A tryptophan, with a broad ring that offers both a nonpolar face and a hydrogen-bond donor, sits amid the binding site on this target, an acetyltransferase from Corynebacterium. A 92-residue minibinder is modelled against the site, with both of its helices touching that ring and its strands meeting neighbouring loops.

Target sequence: MNELREQMRNSQWHMPASGPENERTFRLVKEFNDLGNCDMKRGKENLTELFCNSPAAPQGHAPLNLEFGDNVEFGEGCFFNFGTTILAQAKVSFGARTMIGPHCSFITVGHPVEDHAMRAEGWEIAHPITIGKNCWFGTNITVLPGVTISDNCVIGAGTLVTKDVPYNSLVLGSPGKVVRTLDV

Starting binder sequence: SEEITVDLNDPEQAAKLFAAVFFGDPPDAEPDDETIALGVEFADFLKTRALFMGPEPVVIDNPKKEVIINVDVSEEGVDFTATATITDLRNS

Computed backbone of the complex, before any changes:
Amino acid sequence: MNELREQMRNSQWHMPASGPENERTFRLVKEFNDLGNCDMKRGKENLTELFCNSPAAPQGHAPLNLEFGDNVEFGEGCFFNFGTTILAQAKVSFGARTMIGPHCSFITVGHPVEDHAMRAEGWEIAHPITIGKNCWFGTNITVLPGVTISDNCVIGAGTLVTKDVPYNSLVLGSPGKVVRTLDV
Amino acid sequence: SEEITVDLNDPEQAAKLFAAVFFGDPPDAEPDDETIALGVEFADFLKTRALFMGPEPVVIDNPKKEVIINVDVSEEGVDFTATATITDLRNS
């Protein structure tokens, strides 16, 4: 049981499994989403319990799509907007005051590309995503497995982030490119 | 510190706010189309947050500057005025 979680966290090939943590995560996500943003106090209590290993609880708008909530960490003052997706088979972390626009996805997991037999059997591998502090994500952004986005970055709407992003960067496009250094 | 007040419903004003906060541009610099697009999206984020989370300011706190953004919403919920206070921490 713990071996599977260690394989996920250590970027080893593994078979998918729901397991007790995802059963917990899916229950708590359903409770958060069912509030429909109509009870902010209760919503924050749900997020505090959901992100049980996070140093701070984020604020956010349902709906949320999440796997492995115990692997997600937020610094103080983070916010996520409608339709956020986080697949945290490997760790996903957000630094303080990072703001996430609607429909952003942080995907740590993938399947074999070239090995058809492994893919048919359902093998997965996950790589952590690390987001720095003071970042702002626009609408409909996807961050791929293993990406580190450093502090003080702005990721423009529709960006597919495939590579690490250095400090103080503006990133646009699909695939994402650093187009400007920010004065931050 | 410096203070900039903008109408979030005006794309050029939204762009000027964005550029002042993230680019360090002076408030009267003419924004290009890309900056306008970014500013409008940031304005939509600020409006949505103000409507659902109330009057809590947005705080951007980094080594070079502190930015505090307050958004006033009209009683009808259709007019949004943002006031950003930008404090330069470089002692320039």
């Amino acid at each position: 049981m713990n071996e599977l979680r260690e394989q996920m966290r250590n970027s080893q090939w593994h078979m998918p499994a729901s397991g007790p943590e995802n059963e917990r995560t899916f229950r708590l996500v359903k409770e958060f989403n069912d509030l429909g943003n109509c009870d902010m106090k209760r919503g924050k209590e749900n997020l505090t319990e959901l992100f049980c290993n996070s140093p701070a609880a984020p604020q956010g708008h349902a709906p949320l799509n999440l796997e492995f909530g115990d692997n997600v960490e937020f610094g103080e003052g983070c916010f996520f907007n409608f339709g956020t997706t986080i697949l945290a088979q490997a760790k996903v972390s957000f630094g303080a005051r990072t703001m996430i626009g609607p429909h952003c996805s942080f995907i740590t997991v993938g399947h074999p590309v070239e090995d058809h037999a492994m893919r048919a059997e359902g093998w997965e591998i996950a790589h952590p995503i690390t987001i720095g502090k003071n970042c702002w994500f626009g609408t409909n952004i996807t961050v791929l497995p293993g990406v580190t986005i450093s502090d003080n970055c702005v990721i423009g709407a529709g960006t597919l982030v495939t590579k690490d992003v250095p400090y103080n960067s503006l990133v646009l496009g699909s695939p994402g490119k650093v187009v400007r250094t920010l004065d931050v | 510190s410096e203070e900039i007040t903008v109408d979030l419903n005006d794309p050029e004003q939204a762009a000027k706010l964005f550029a002042a906060v993230f680019f360090g541009d002076p408030p009267d610099a003419e924004p290009d189309d890309e900056t306008i697009a970014l500013g409008v999206e940031f304005a939509d984020f600020l409006k949505t947050r103000a409507l659902f989370m109330g009057p809590e300011p947005v705080v951007i706190d980094n080594p070079k500057k502190e930015v505090i953004i307050n958004v006033d919403v009209s009683e009808e919920g259709v007019d949004f005025t943002a006031t950003a206070t930008i404090t330069d921490l470089r002692n320039s």

Every structure here is computed, and every effect on binding is a judgement from how a predicted interface scores, not a measurement. Each variant makes its substitutions in the current lead, the best binder so far, and is compared with it.

Q: The binder's Glu41, in its second helix, rests against the target's Trp136, Gly138 and Ala157 and hydrogen-bonds to Thr139, including its backbone. What does Glu41Asp do?

A: It is predicted to boost binding, and the variant becomes the current lead. Asp41 keeps the hydrogen bonds and the contacts with Trp136 and Gly138, giving up only Ala157. A shorter, less flexible side chain may hold the same carboxylate in place at lower cost.

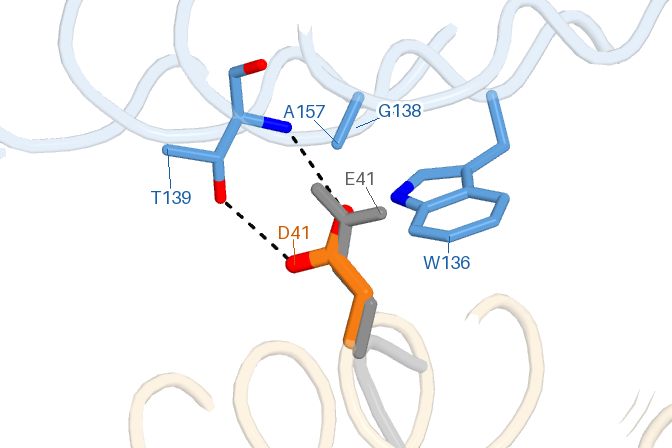
Glu41Asp, with the old side chain in gray, the new one in orange and the target's Trp136, Gly138, Thr139 and Ala157 in blue. These views use one predicted model apiece and draw its polar contacts as dashes; the text goes by what most predictions agree on, which may be fewer bonds.

Q: Phe18, in the binder's first helix, lies against the target's Trp136 and Val154, while Arg90, in a binder loop, forms a salt bridge with the target's Asp183. How does Phe18Lys/Arg90Ser fare?

A: The pair is predicted to diminish binding sharply, and the model finds no reliable placement for the binder. Lysine brings charge to a nonpolar patch and serine cannot form a salt bridge, so either could be responsible.

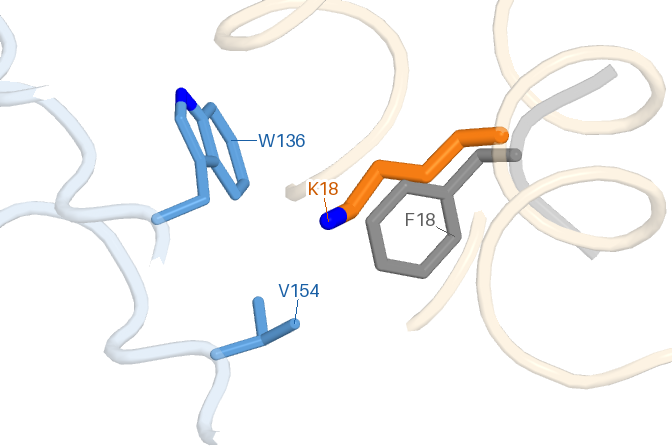
Phe18Lys beside the target's Trp136 and Val154.

Q: In the binder's second helix, Phe45 touches the target's Phe79, Met99 and Trp136. What follows from Phe45Asp?

A: This substitution is predicted to diminish binding, so the current lead stays. Asp45 hydrogen-bonds to the target's Asn81 and Trp136, but in this design those bonds apparently do not repay the loss of the ring's nonpolar contacts.

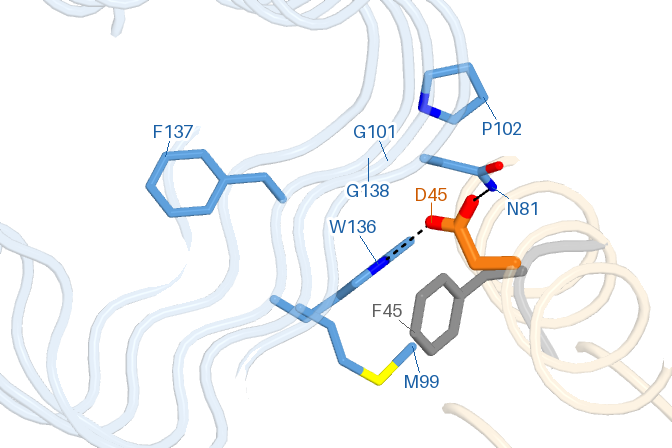
Phe45Asp among target residues including Asn81, Met99 and Trp136.

Q: Arg49, a turn further along that helix, has no consistent contact with the target. What is the effect of Arg49Lys?

A: Although the charge is preserved, the change is predicted to diminish binding greatly, and the variant is not kept. Its position on the target becomes uncertain. The contacts offer no explanation.

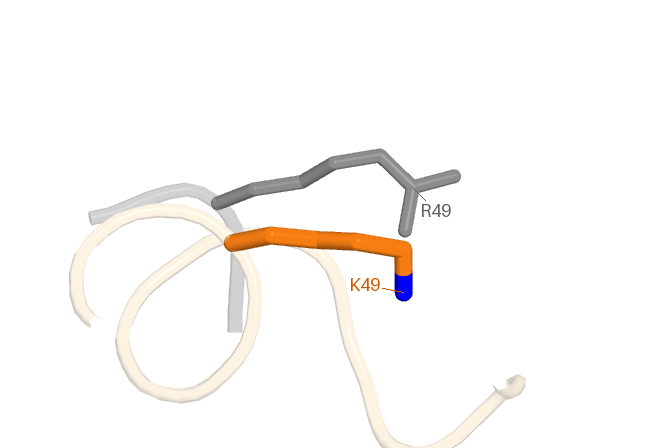
Arg49Lys, with no target residue near enough to be drawn.

Q: The binder's Phe42, in the second helix, presses on the target's Trp136, and its Val59, in the second strand, touches the target's Arg97. What happens with Phe42Ala/Val59Leu?

A: Together they are predicted to diminish binding severely, with no dependable bound arrangement. Alanine probably leaves a gap beside the tryptophan, though leucine also changes the shape of the strand's contact, and the two effects cannot be separated.

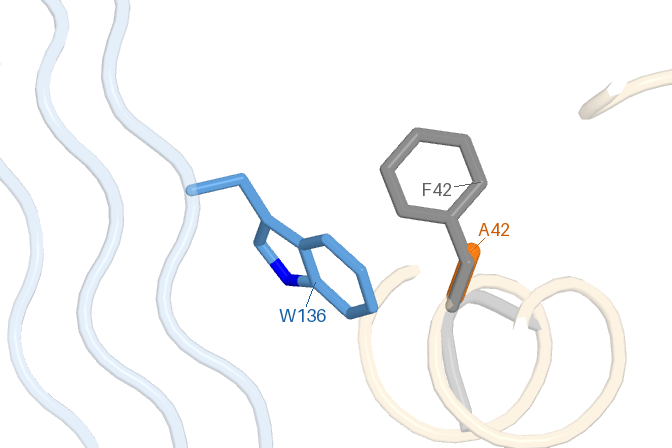
Phe42Ala next to the target's Trp136.

Q: Thr48, in the binder's second helix, sits against the target's Phe82. How does Thr48Ser compare?

A: It is predicted to diminish binding and is set aside. The model no longer docks the binder with confidence. Serine keeps the hydroxyl but lacks threonine's methyl group, which may be what suits the aromatic neighbour.

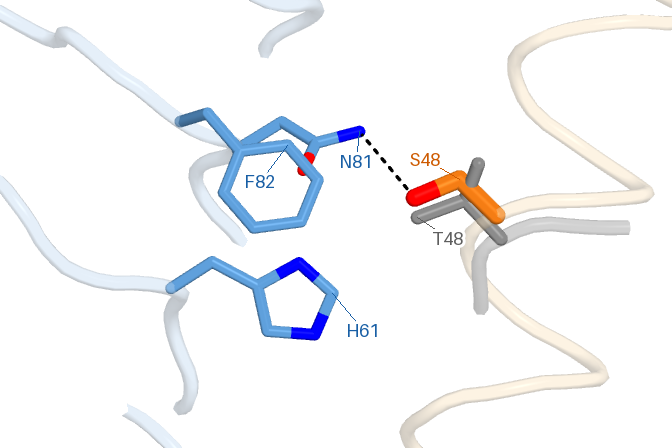
Thr48Ser near the target's His61, Asn81 and Phe82.

Q: With the binder's Thr48 still on the target's Phe82, and its loop residue Lys64 on the target's Val184, what does Thr48Lys/Lys64Thr do?

A: This variant is predicted to diminish binding, and its placement is unresolved. A long, charged lysine may fit poorly where compact threonine sat, but shortening the side chain at binder position 64 could also contribute.

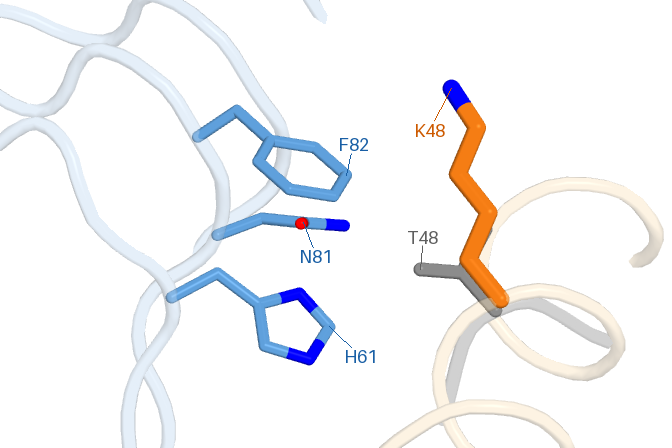
Thr48Lys near the target's His61, Asn81 and Phe82.

Q: The binder's Phe42 contacts the target's Trp136. Lys65, in its third strand, makes a salt bridge to the target's Asp183, hydrogen-bonds to that residue's backbone and touches Val184. What comes of Phe42Arg/Lys65Glu?

A: The combination is predicted to diminish binding by a wide margin, and no trustworthy complex emerges. Arginine puts charge into an aromatic contact, while glutamate would face another acid. Both are plausible causes.

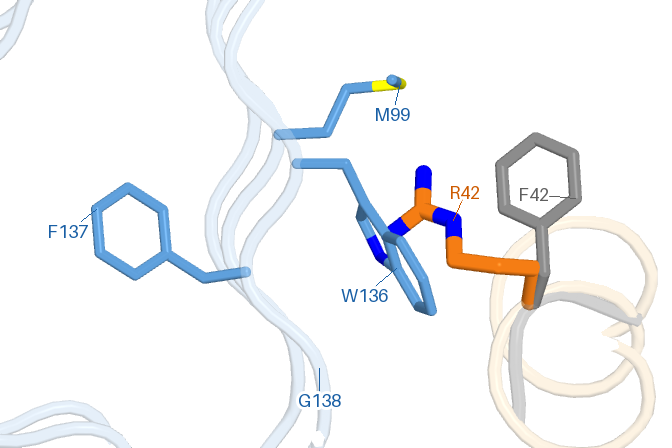
Phe42Arg, overlaid on the current lead's pose, with the target's Met99, Trp136, Phe137 and Gly138.

Q: The binder's Asp41 touches the target's Trp136 and Gly138 and hydrogen-bonds to Thr139. Asp61, in the binder's second strand, has a salt bridge to the target's Arg97 and a backbone hydrogen bond to Asn134. What about Asp41Ser/Asp61Thr?

A: These substitutions are predicted to diminish binding steeply, leaving the binder without a settled position. Serine may be too short to reach Thr139, and threonine has no charge to pair with Arg97. Which loss matters more is unknown.

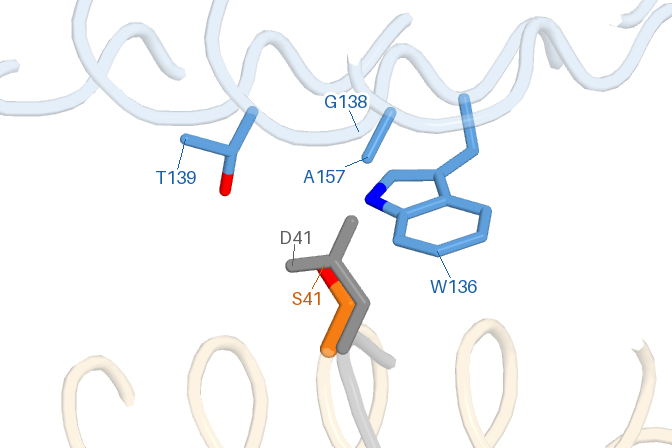
Asp41Ser with the target's Trp136, Gly138, Thr139 and Ala157.

Q: The binder's Phe42 remains against the target's Trp136. What does Phe42Met do by itself?

A: It is predicted to diminish binding drastically, and the docking is unreliable. Methionine is nonpolar too, so hydrophobicity alone seems insufficient. A need for a flat, rigid ring, against the tryptophan or within the binder's own fold, would fit the alanine and arginine variants as well.

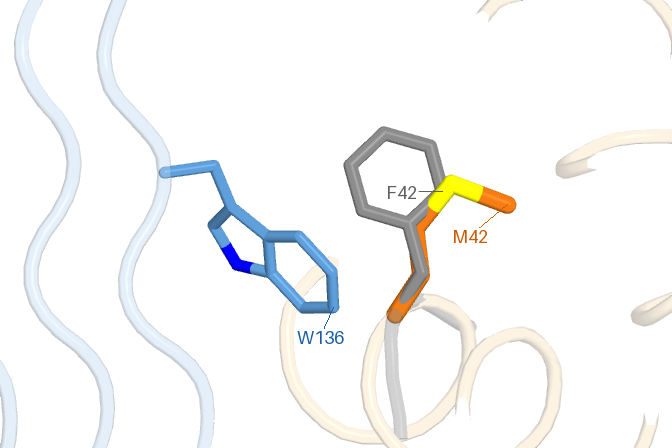
Phe42Met beside the target's Trp136.

Q: The binder's Phe45 lies on the target's Phe79, Met99 and Trp136. Asn62, in its second strand, touches the target's Val184 and hydrogen-bonds to that residue's backbone. What is the result of Phe45Asp/Asn62Thr?

A: The pair is predicted to boost binding and becomes the current lead. Asp45 again hydrogen-bonds to the target's Asn81 and Trp136. Thr62 still touches Val184 but lacks the hydrogen bond, and the binder's Lys65 loses its salt bridge to the target's Asp183.

Since Phe45Asp alone fared worse on the same lead, Thr62 makes the difference when Asp45 is present. The contacts do not show why, though threonine's branched side chain generally suits strands.

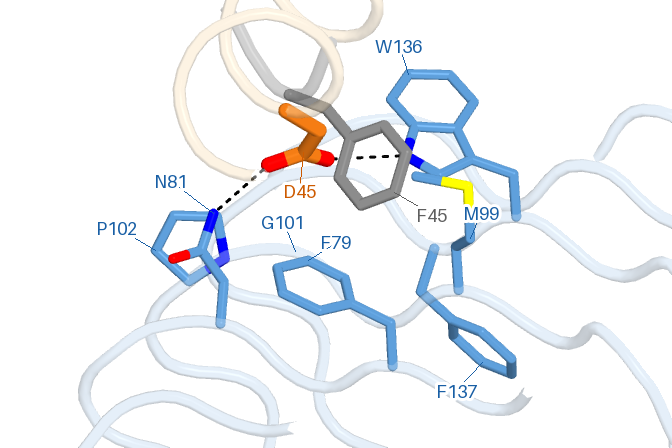
Phe45Asp among target residues including Phe79, Asn81, Met99 and Trp136.

Q: Phe22, in the binder's first helix, touches the target's Val154 and Leu182 and shares a backbone-to-backbone hydrogen bond with Asp183. The binder's Arg49 now rests on the target's Phe79. How does Phe22Tyr/Arg49Lys fare?

A: This variant is predicted to boost binding, and both substitutions carry forward. Tyr22 keeps the old contacts and adds the target's Val184, Lys49 stays on Phe79, and the binder's Met53 gains contact with the target's His61. Tyrosine's extra reach may help, but neither substitution is isolated here. The earlier setback with Arg49Lys suggests that its effect depends on the surrounding sequence.

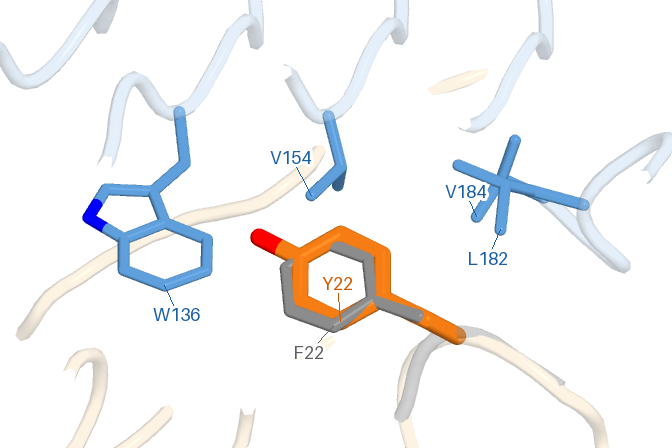
Phe22Tyr with the target's Trp136, Val154, Leu182 and Val184.

Q: Phe23, in the binder's first helix, nestles against the target's Leu170, Arg180 and Leu182, and the binder's Val59 touches the target's Arg97. What does Phe23Tyr/Val59Ala do?

A: It is predicted to diminish binding heavily, so the current lead stands. No convincing bound position is found. A hydroxyl may be unwelcome beside the leucines, or alanine may leave too little against Arg97. Both variants that replace Val59 fare badly, but each carries a second substitution.

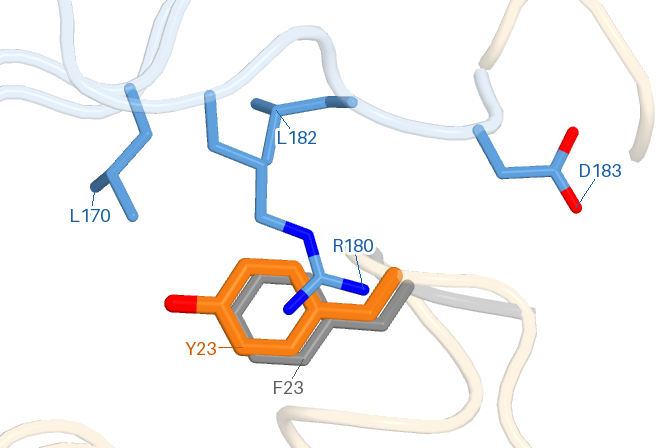
Phe23Tyr, overlaid on the current lead's pose, with the target's Leu170, Arg180, Leu182 and Asp183.

Q: Near the start of the binder's second helix, Glu34 leans on the target's Leu172. What follows from Glu34Leu?

A: The substitution is predicted to boost binding and joins the current lead. Leu34 touches the same target residue, so the gain probably comes from better matched chemistry: leucine meets leucine without bringing a charge to a nonpolar surface.

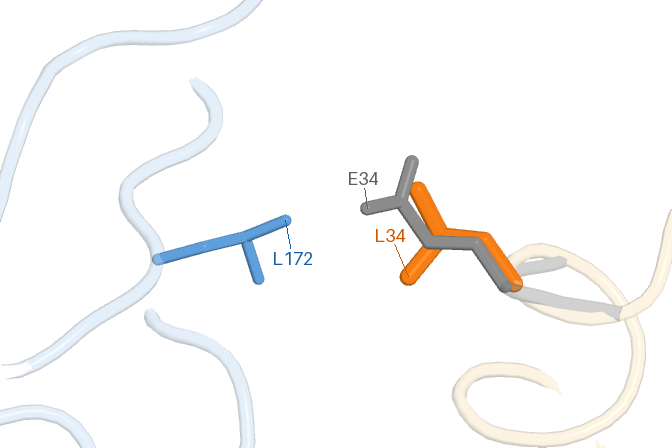
Glu34Leu against the target's Leu172.

Q: Ile4, in the binder's first strand, makes no lasting contact with the target. What is the effect of Ile4Leu?

A: Predicted binding is essentially unchanged, and the substitution is not adopted. Leu4 also stays clear of the target. Elsewhere the binder's Lys64 and Lys65 gain salt bridges to the target's Asp183, a reminder that added contacts need not mean a better design.

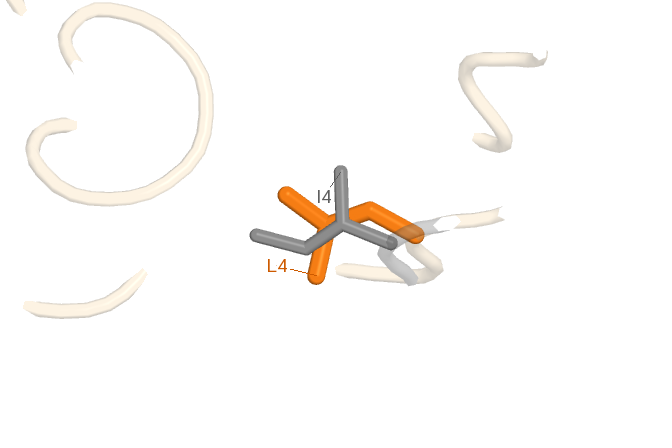
Ile4Leu, with no target residue close enough to show.

Q: Glu12, in the binder's first helix, has no persistent target partner. How does Glu12Val compare?

A: It is predicted to leave binding about the same, so Glu12 stays. Val12 finds no partner either, which probably explains why trading a charge for a nonpolar group achieves little here.

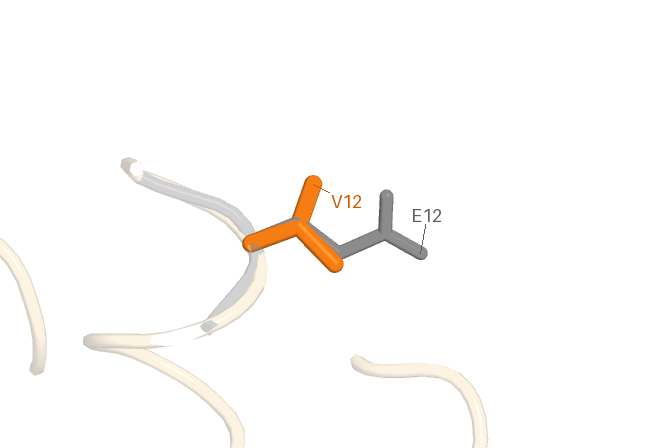
Glu12Val, with no target residue within drawing range.

Q: The binder's Asp45 hydrogen-bonds to the target's Asn81 and Trp136. What happens with Asp45Ser?

A: The change is predicted to diminish binding and is not retained. Ser45 keeps only the bond to Trp136. The binder's Lys49 loses the target's Phe79, and its Met53 loses the target's Gly60 and His61. In exchange, the binder's Thr48 reaches Phe79 and its Val59 gains a backbone hydrogen bond to the target's Arg97. Serine seems to offer neither aspartate's bridging of two partners nor phenylalanine's nonpolar bulk, and the helix may shift as a result.

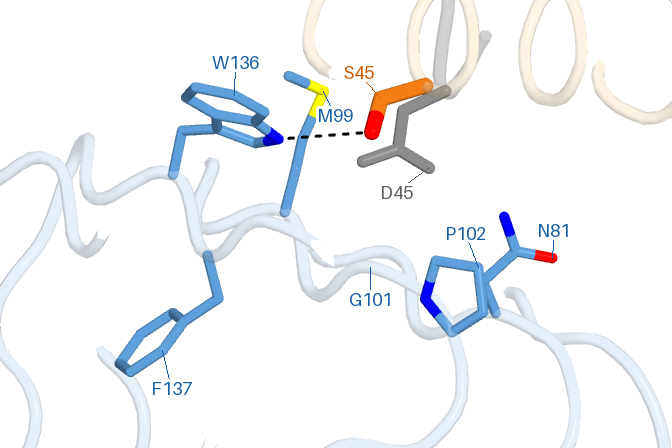
Asp45Ser among target residues including Asn81, Met99 and Trp136.

The best design overall carries Phe22Tyr/Glu34Leu/Glu41Asp/Phe45Asp/Arg49Lys/Asn62Thr. Together these are predicted to boost binding greatly over the starting binder, and the interface is modelled with confidence.

Final binder sequence: SEEITVDLNDPEQAAKLFAAVYFGDPPDAEPDDLTIALGVDFADDLKTKALFMGPEPVVIDTPKKEVIINVDVSEEGVDFTATATITDLRNS

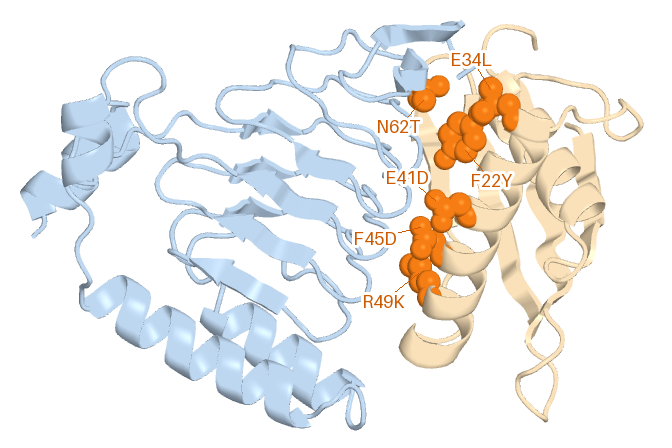
The whole final complex, with the target in pale blue, the binder in pale orange and side chains that differ from the start as orange spheres.

Around the target's Trp136, the predictions favor aromatic rings alongside short acids. The binder keeps Phe18 and Phe42, with the clearest evidence for Phe42. Its Asp41 bonds to the target's Thr139, and its Asp45, favored in company with Thr62, bridges the target's Asn81 and Trp136.

On the target's nonpolar patch of Val154, Leu170, Leu172 and Leu182, the favored design places Tyr22, Phe23, Leu34 and Leu38. Further along its second helix, Thr48, Lys49, Phe52 and Met53 cover the region around the target's His61, Phe79 and Phe82. The binder's Val59 and Asp61 meet the target's Arg97 and Asn134, while its Lys65 and Arg90 hold the target's Asp183, although these four residues are changed only in pairs with other substitutions.

The predictions argue against replacing the ring at binder position 42 and against serine at binder positions 45 or 48. More tentatively, they discourage positive charge at binder positions 18 and 48, removing the acid at 41, and setting an acid opposite the target's Asp183.